Interviewer: The target is pyruvate carboxylase subunit B, possibly a single domain of it: MTKENGNEIAVKSTMPGIIIKIMVKVGEKVNEGDVTAILESMKMENDVKSPISGKVTRIFVKEDDTVNLDDILMIIKS
The starting nanobody is: EVQLVESGGGLVQAGGSLRLSCVASGIGANLDSMAWYRQPPGNERDWVATILRHSTYYADSVKGRFTVSRDNAKNTLYLQMNSLEPEDTATYYCWDLNKNIWGQGTLVTVSS

Modelled complex:
């Protein structure tokens, strides 16, 4: 099966909160389900997991950023 | 559902300018999180620019020459390309990051 080049997917915030930690770097390979960032919402830490296996190509957020539901955090290219 | 259609590509001489358009249509269409990518002939698709609610981001190779913008009233995303170089030759695609929807592309050819 031929995979389309540029098969990117965005990792999105699932809730409003504050980015506590970015667990990955641009260029890093990740697997589906790997924790890419940790988000604090209502005093609870929440893992933001990669939706696919691939490579982190761009990160748009940093520690201490405030994010809203569906804000784009990073791009994964498979 | 949402559809994206790019236009504005064509043949242009090096040093010239083009403005690409990407029109979003369909129920739920919006331009909140959009990107431009390009695929040079025989190469992989490369990131060009991203526009989010409050910020824009550019690949180093286009920074200062390309400007991404949007007109929400027309549901249209733009890419203004100035000082074009032959290396900018590619098919240009718009991408809705939230909905994971791509346009069909518009070809830009920059001749020397």
């Amino acid at each position: 099966m031929t995979k389309e080049n540029g098969n990117e997917i965005a990792v999105k915030s699932t809730m409003p909160g504050i980015i506590i930690k970015i667990m990955v770097k641009v260029g890093e390979k990740v697997n589906e389900g790997d924790v890419t960032a940790i988000l604090e919402s209502m005093k609870m830490e929440n893992d933001v997991k990669s939706p696919i296996s691939g490579k982190v190509t761009r990160i748009f957020v940093k520690e201490d950023d405030t994010v809203n539901l569906d804000d784009i955090l990073m791009i994964i290219k498979s | 559902e949402v559809q994206l259609v790019e236009s504005g590509g064509g043949l242009v001489q090096a040093g010239g300018s083009l403005r690409l358009s990407c029109v979003a249509s369909g129920i739920g269409a919006n331009l909140d999180s959009m990107a431009w990518y390009r695929q040079p002939p025989g190469n992989e698709r490369d990131w060009v620019a991203t526009i989010l609610r409050h910020s824009t981001y550019y690949a180093d190779s286009v920074k200062g020459r390309f400007t991404v913008s949007r007109d929400n009233a027309k549901n249209t995303l733009y890419l203004q390309m100035n000082s074009l170089e032959p290396e900018d030759t590619a098919t240009y695609y718009c991408w809705d990051l939230n909905k994971n929807i791509w346009g069909q592309g518009t070809l830009v050819t920059v001749s020397s």

Designer: Every structure here, and every gain, loss or tie, is estimated by computation rather than measured.

Interviewer: What happens with Thr50→Lys and Tyr57→Asn in the binder's CDR2, numbering straight along each chain?

Designer: The pair is predicted to destabilize the complex severely. Both original residues rest against the target's Phe60, and the variant has no reliable docked position. A charge and a small amide plausibly make poor partners for that ring, though their effects can't be separated here.

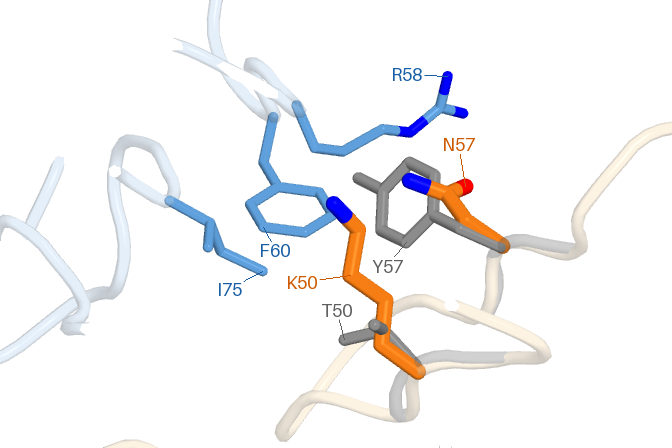
Thr50→Lys and Tyr57→Asn overlaid on the earlier pose near target Arg58, Phe60 and Ile75, with old side chains gray, new ones orange and target residues blue. In every panel, a dashed line is a polar contact in that particular model; the text goes by what most predictions agree on, which may be fewer bonds.

Interviewer: And Thr50→Leu alone?

Designer: It is far inferior by the score. Threonine's contact with target Phe60 gives way to an uncertain binding arrangement. Leucine is more hydrophobic, so greasiness alone apparently isn't enough, and its forked shape may fit badly.

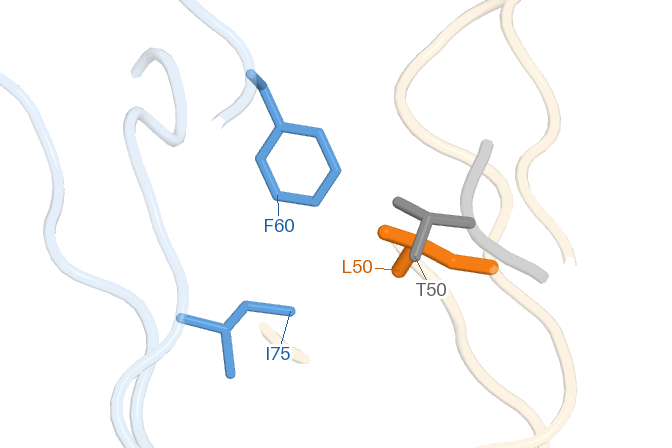
Thr50→Leu beside target Phe60 and Ile75.

Interviewer: How do Leu52→Val and Arg53→Gln fare, also in CDR2?

Designer: Together they are predicted to be strongly destabilizing. Leu52 lies against the target's Phe60 and Ile72, while Arg53 forms a salt bridge with its Asp71. Valine has less reach and glutamine has no charge, so either could explain why the variant can't be placed with confidence.

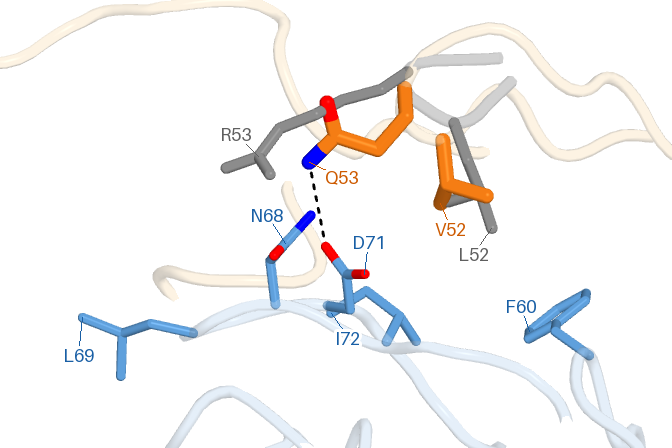
Leu52→Val and Arg53→Gln with target Phe60, Asn68, Leu69, Asp71 and Ile72.

Interviewer: What about Thr50→Leu combined with Leu52→Arg?

Designer: That is much inferior by the score, with no dependable pose. Arginine would bring a charge to where Leu52 meets target Phe60 and Ile72. But Thr50→Leu is already very costly alone, so this says little about the arginine.

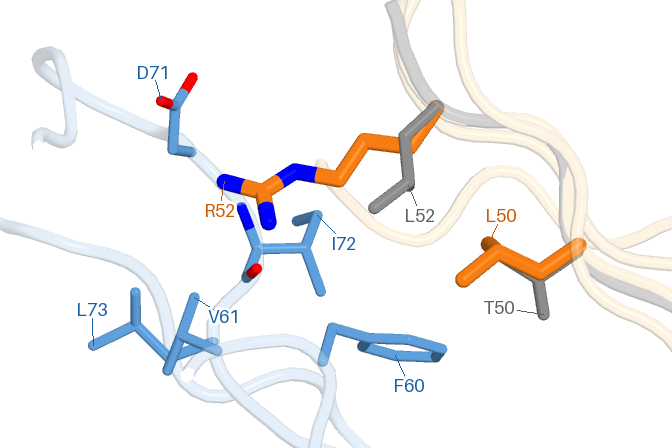
Thr50→Leu and Leu52→Arg superimposed on the earlier pose, near target Phe60, Asp71 and Ile72.

Interviewer: In CDR3, what does Trp95→Arg do?

Designer: It is predicted to destabilize the complex greatly. The tryptophan spreads across the target's Glu8, Ile9 and Ile75. Arginine could in principle pair with the glutamate, but no convincing complex emerges. I infer that the broad ring covering the isoleucines matters more than a possible charge pair.

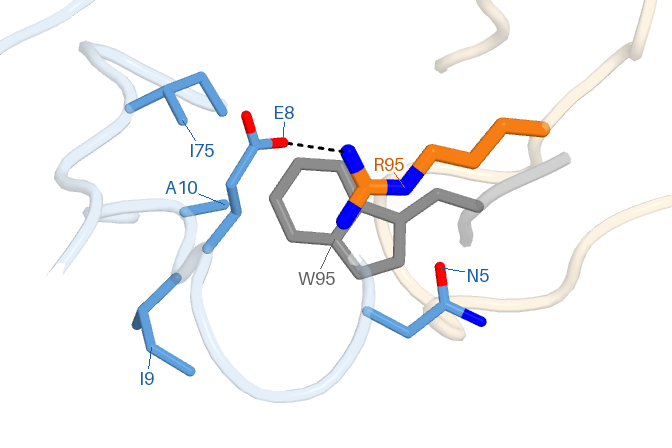
Trp95→Arg among target Asn5, Glu8, Ile9, Ala10 and Ile75.

Interviewer: And Leu97→Ile, in the same loop?

Designer: It is about level by the score. Leucine touches target Ala10, Ile72 and Ile75, whereas isoleucine keeps only Ile72. Elsewhere, the binder's framework Arg45 gains a salt bridge to target Glu8, which may offset the lost packing. The starting design remains the baseline.

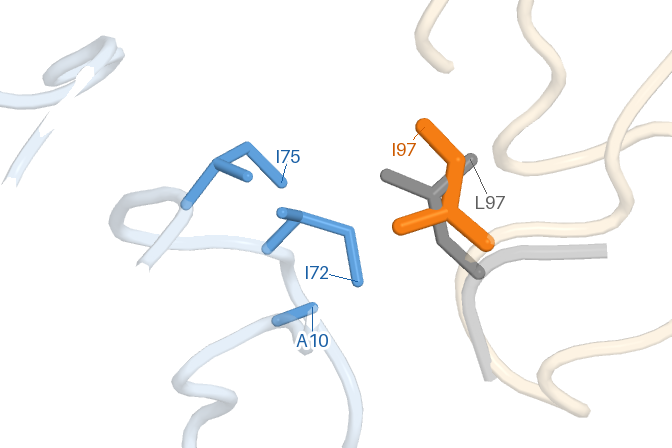
Leu97→Ile next to target Ala10, Ile72 and Ile75.

Interviewer: Suppose Ser33→Val in CDR1 comes with Leu97→Gly?

Designer: The variant is far inferior by the score. Both original side chains contact target Ile72, and afterward the binder's placement is unresolved. Glycine removes Leu97's hydrophobic side chain entirely, a plausible cause, while valine's own effect stays unknown.

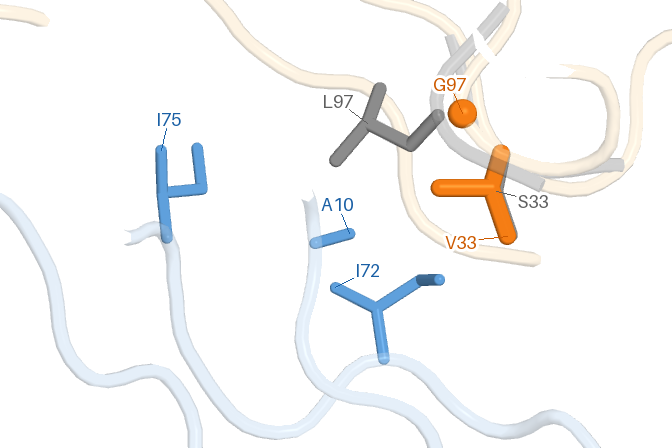
Ser33→Val and Leu97→Gly laid over the earlier pose, with target Ala10, Ile72 and Ile75.

Interviewer: What comes of Asp32→Arg in CDR1?

Designer: It is predicted to stabilize the complex substantially. The aspartate has no consistent contact with the target. Arginine reaches a target loop, where it hydrogen-bonds to the Leu69 backbone, leans on Asp70 and forms a salt bridge with Asp71. The binder's Arg53 also picks up target Asn68. Replacing a negative charge with a long, positive side chain likely suits those adjacent aspartates. This variant becomes the baseline.

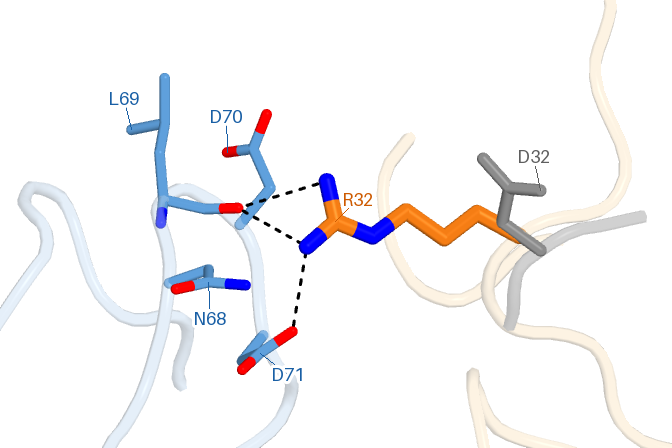
Asp32→Arg beside target Asn68, Leu69, Asp70 and Asp71.

Interviewer: On that baseline, how does Leu52→Ile do?

Designer: By the score it is far inferior. Leucine's packing against target Phe60 and Ile72 is replaced by no trustworthy pose. Isoleucine is the same size but branches closer to the backbone, which suggests that this site is sensitive to shape.

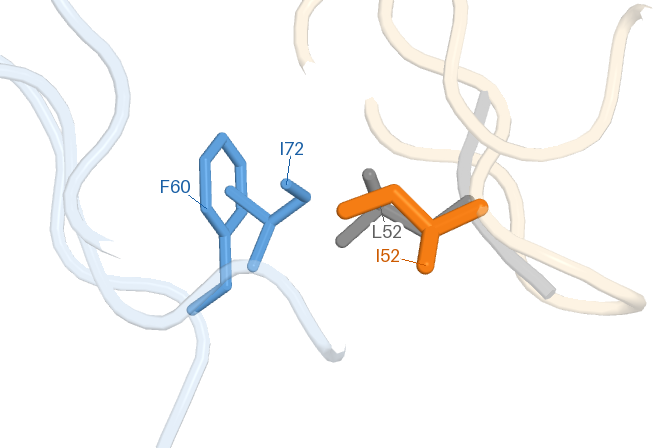
Leu52→Ile with target Phe60 and Ile72.

Interviewer: And Leu52→Phe?

Designer: This too is predicted to destabilize the complex heavily, leaving the docking uncertain. A rigid ring may be too bulky for leucine's place against target Phe60 and Ile72. Both single substitutions keep the position hydrophobic, so leucine's particular fit seems to count.

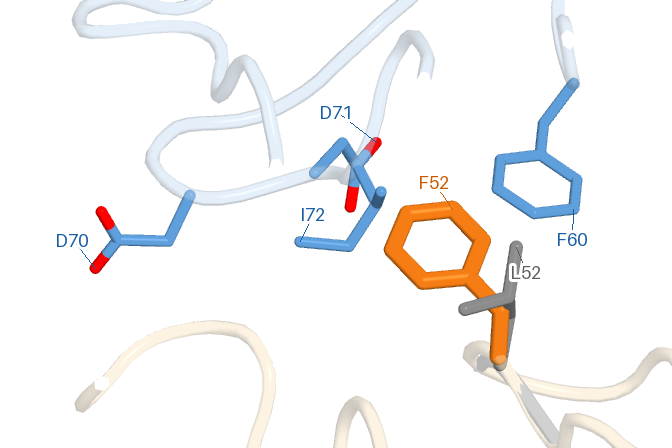
Leu52→Phe overlaid on the earlier pose, near target Phe60, Asp70, Asp71 and Ile72.

Interviewer: What does Thr50→Phe do?

Designer: It is superior by the score. Threonine touches only target Phe60, while phenylalanine also reaches Arg58 and Ile75. A flat ring can lie against another aromatic and along an arginine side chain, perhaps in a way that branched leucine cannot. The baseline now carries Arg32 and Phe50.

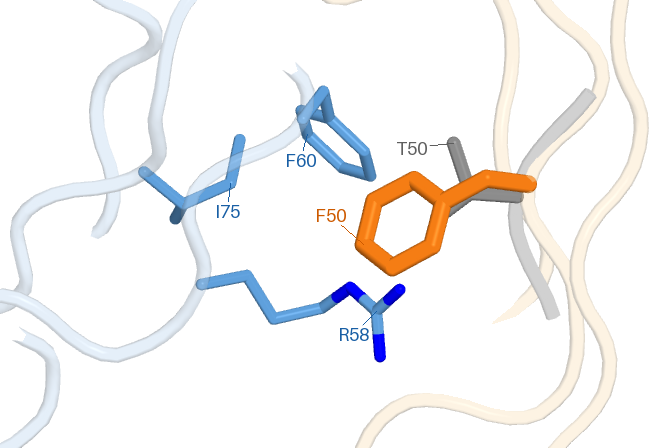
Thr50→Phe among target Arg58, Phe60 and Ile75.

Interviewer: What about Leu97→Gly by itself?

Designer: A large destabilization is predicted. In this baseline Leu97 contacts target Ala10 and Ile72, and with glycine no reliable pose is found. Losing the side chain probably leaves a gap and loosens CDR3. It also means the earlier drop with Ser33→Val need not be due to the valine.

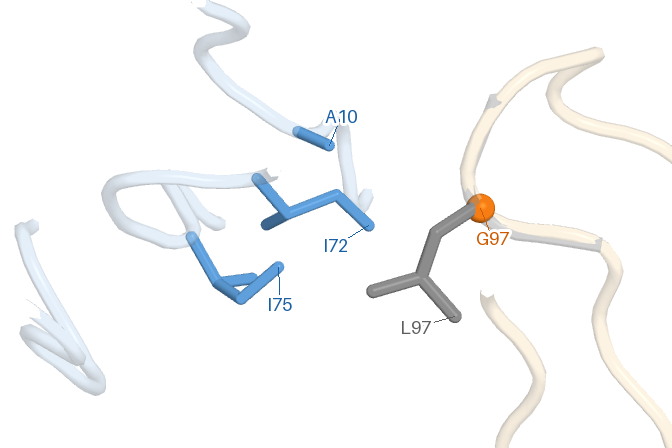
Leu97→Gly near target Ala10, Ile72 and Ile75.

Interviewer: And Trp95→Val together with Leu97→Ile?

Designer: The combination is much inferior by the score, and its binding geometry is unclear. Valine is far too small to replace tryptophan's spread over target Glu8, Ile9 and Ile75. Since Leu97→Ile is tolerated in the starting design, I suspect the valine, though it isn't tested alone.

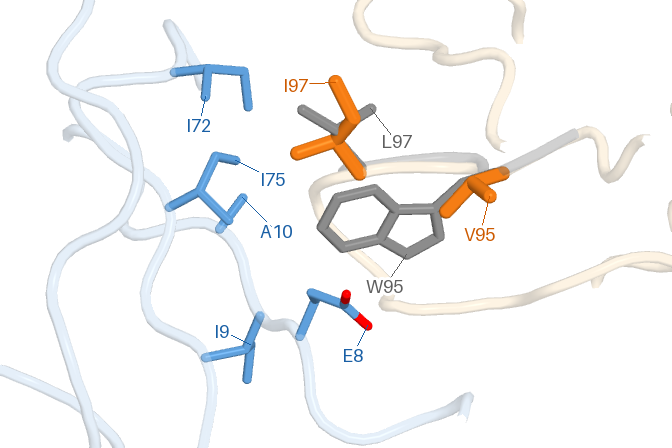
Trp95→Val and Leu97→Ile superimposed on the earlier pose, with target Glu8, Ile9, Ala10, Ile72 and Ile75.

Interviewer: How does Asn100→Arg in CDR3 turn out?

Designer: It is predicted to destabilize the complex sharply. The asparagine only grazes target Glu8 and Ile9, yet with arginine the binder has no well-defined placement. Those faint contacts don't explain so large a loss. A nearby glutamate evidently doesn't guarantee that arginine helps.

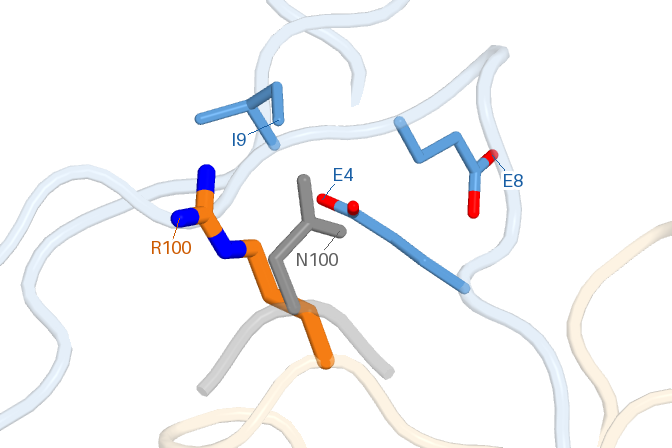
Asn100→Arg near target Glu4, Glu8 and Ile9.

Interviewer: And Asn98→Thr, also in CDR3?

Designer: Predicted stability is essentially unchanged. Both residues use their backbone to hydrogen-bond with target Lys12. Asparagine also bonds to the backbone of target Asp70, whereas threonine simply rests against that residue. The position may be forgiving because the Lys12 bond needs no particular side chain. The baseline keeps Asn98.

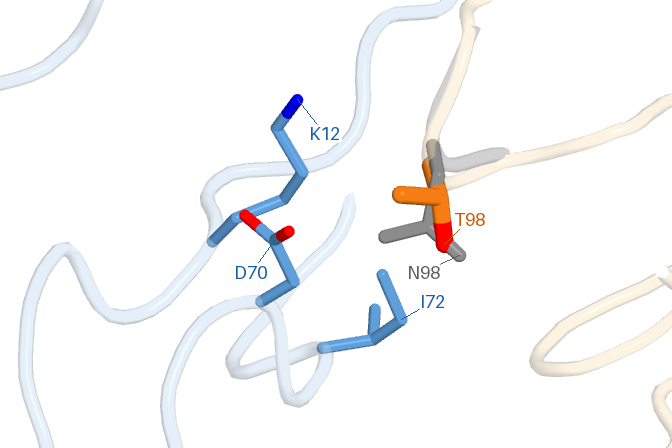
Asn98→Thr with target Lys12, Asp70 and Ile72.

Interviewer: What happens with Leu97→Met and Lys99→Arg in that loop?

Designer: The pair is predicted to stabilize the complex. Methionine keeps leucine's contacts with target Ala10 and Ile72 and adds Phe60 and Ile75, while the binder's Trp95 gains target Ala10. Neither lysine nor arginine at 99 makes a lasting target contact. Methionine's long, flexible chain may fill the hydrophobic patch more fully, but no variant separates the two mutations. Both join the baseline.

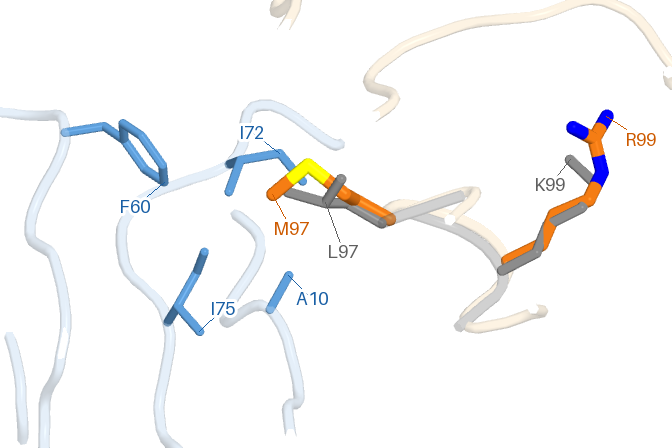
Leu97→Met and Lys99→Arg, shown with target Ala10, Phe60, Ile72 and Ile75.

Interviewer: Back in CDR2, what about Phe50→Lys?

Designer: It is far inferior by the score. The ring's contacts with target Arg58, Phe60 and Ile75 give way to an unsettled pose. Lysine would put a positive charge beside an arginine and against hydrophobic side chains, probably a poor match on both counts. That is consistent with the earlier variant containing Lys50.

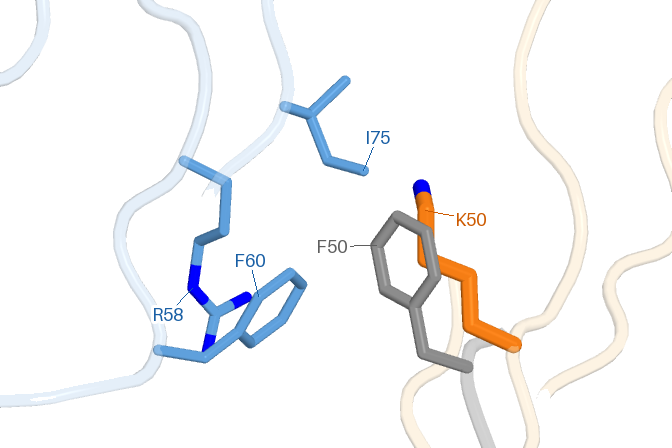
Phe50→Lys beside target Arg58, Phe60 and Ile75.

Interviewer: And Arg53→Tyr?

Designer: It is predicted to destabilize the complex, though less drastically. Arg53 touches target Asn68 and pairs with Asp71, while tyrosine holds no stable contact. The binder's Arg32, which in this baseline bridges to target Asp70, switches to Asp71. That suggests the acidic loop is better served by two arginines, one for each aspartate. The baseline keeps Arg53.

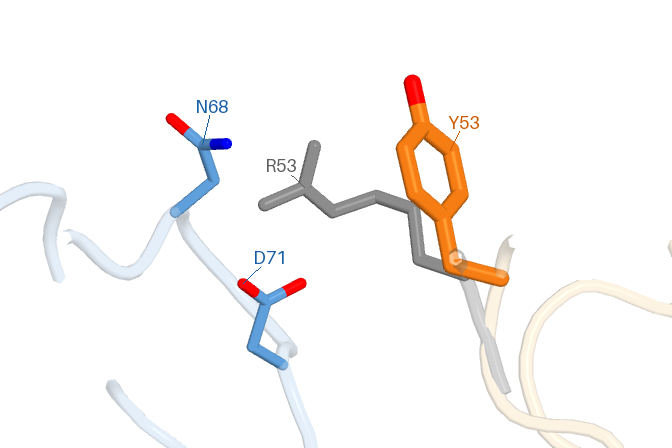
Arg53→Tyr near target Asn68 and Asp71.

Interviewer: Which design comes out best overall?

Designer: The one carrying Asp32→Arg, Thr50→Phe, Leu97→Met and Lys99→Arg. It is far superior to the start by the score, and its interface is predicted with confidence. Its sequence is: EVQLVESGGGLVQAGGSLRLSCVASGIGANLRSMAWYRQPPGNERDWVAFILRHSTYYADSVKGRFTVSRDNAKNTLYLQMNSLEPEDTATYYCWDMNRNIWGQGTLVTVSS

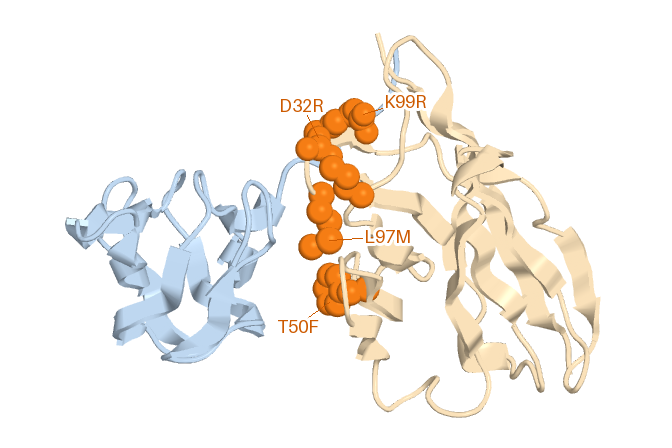
The whole final complex, with the target pale blue, the binder pale orange and the side chains that differ from the start as orange spheres.

Interviewer: So what does this target want from a binder?

Designer: The predictions favor closely fitted hydrophobic side chains over the target's Ala10, Phe60, Ile72 and Ile75. In the binder, that means an aromatic ring at 50, leucine at 52, tryptophan at 95 and a sizeable nonpolar residue at 97, where methionine reaches furthest. They also favor arginines at binder positions 32 and 53, facing target Asp70 and Asp71.

Around that core, the modelled binder sets Ser33 against target Ile72, Tyr57 against Arg58 and Phe60, and the backbone of residue 98 against Lys12, with either asparagine or threonine acceptable there. The framework takes part too: Tyr37 and Arg45 meet target Glu8, Glu44 pairs with Lys77, Trp47 lies on Arg58, and Trp102 bonds to the Asn5 backbone.

The predictions disfavor lysine or leucine at binder position 50, even conservative swaps at 52, loss of the charge at 53, replacement of Trp95, glycine at 97 and arginine at 100. Positive charge appears to pay where it reaches the acidic loop, while on the hydrophobic patch shape seems to matter as much as greasiness.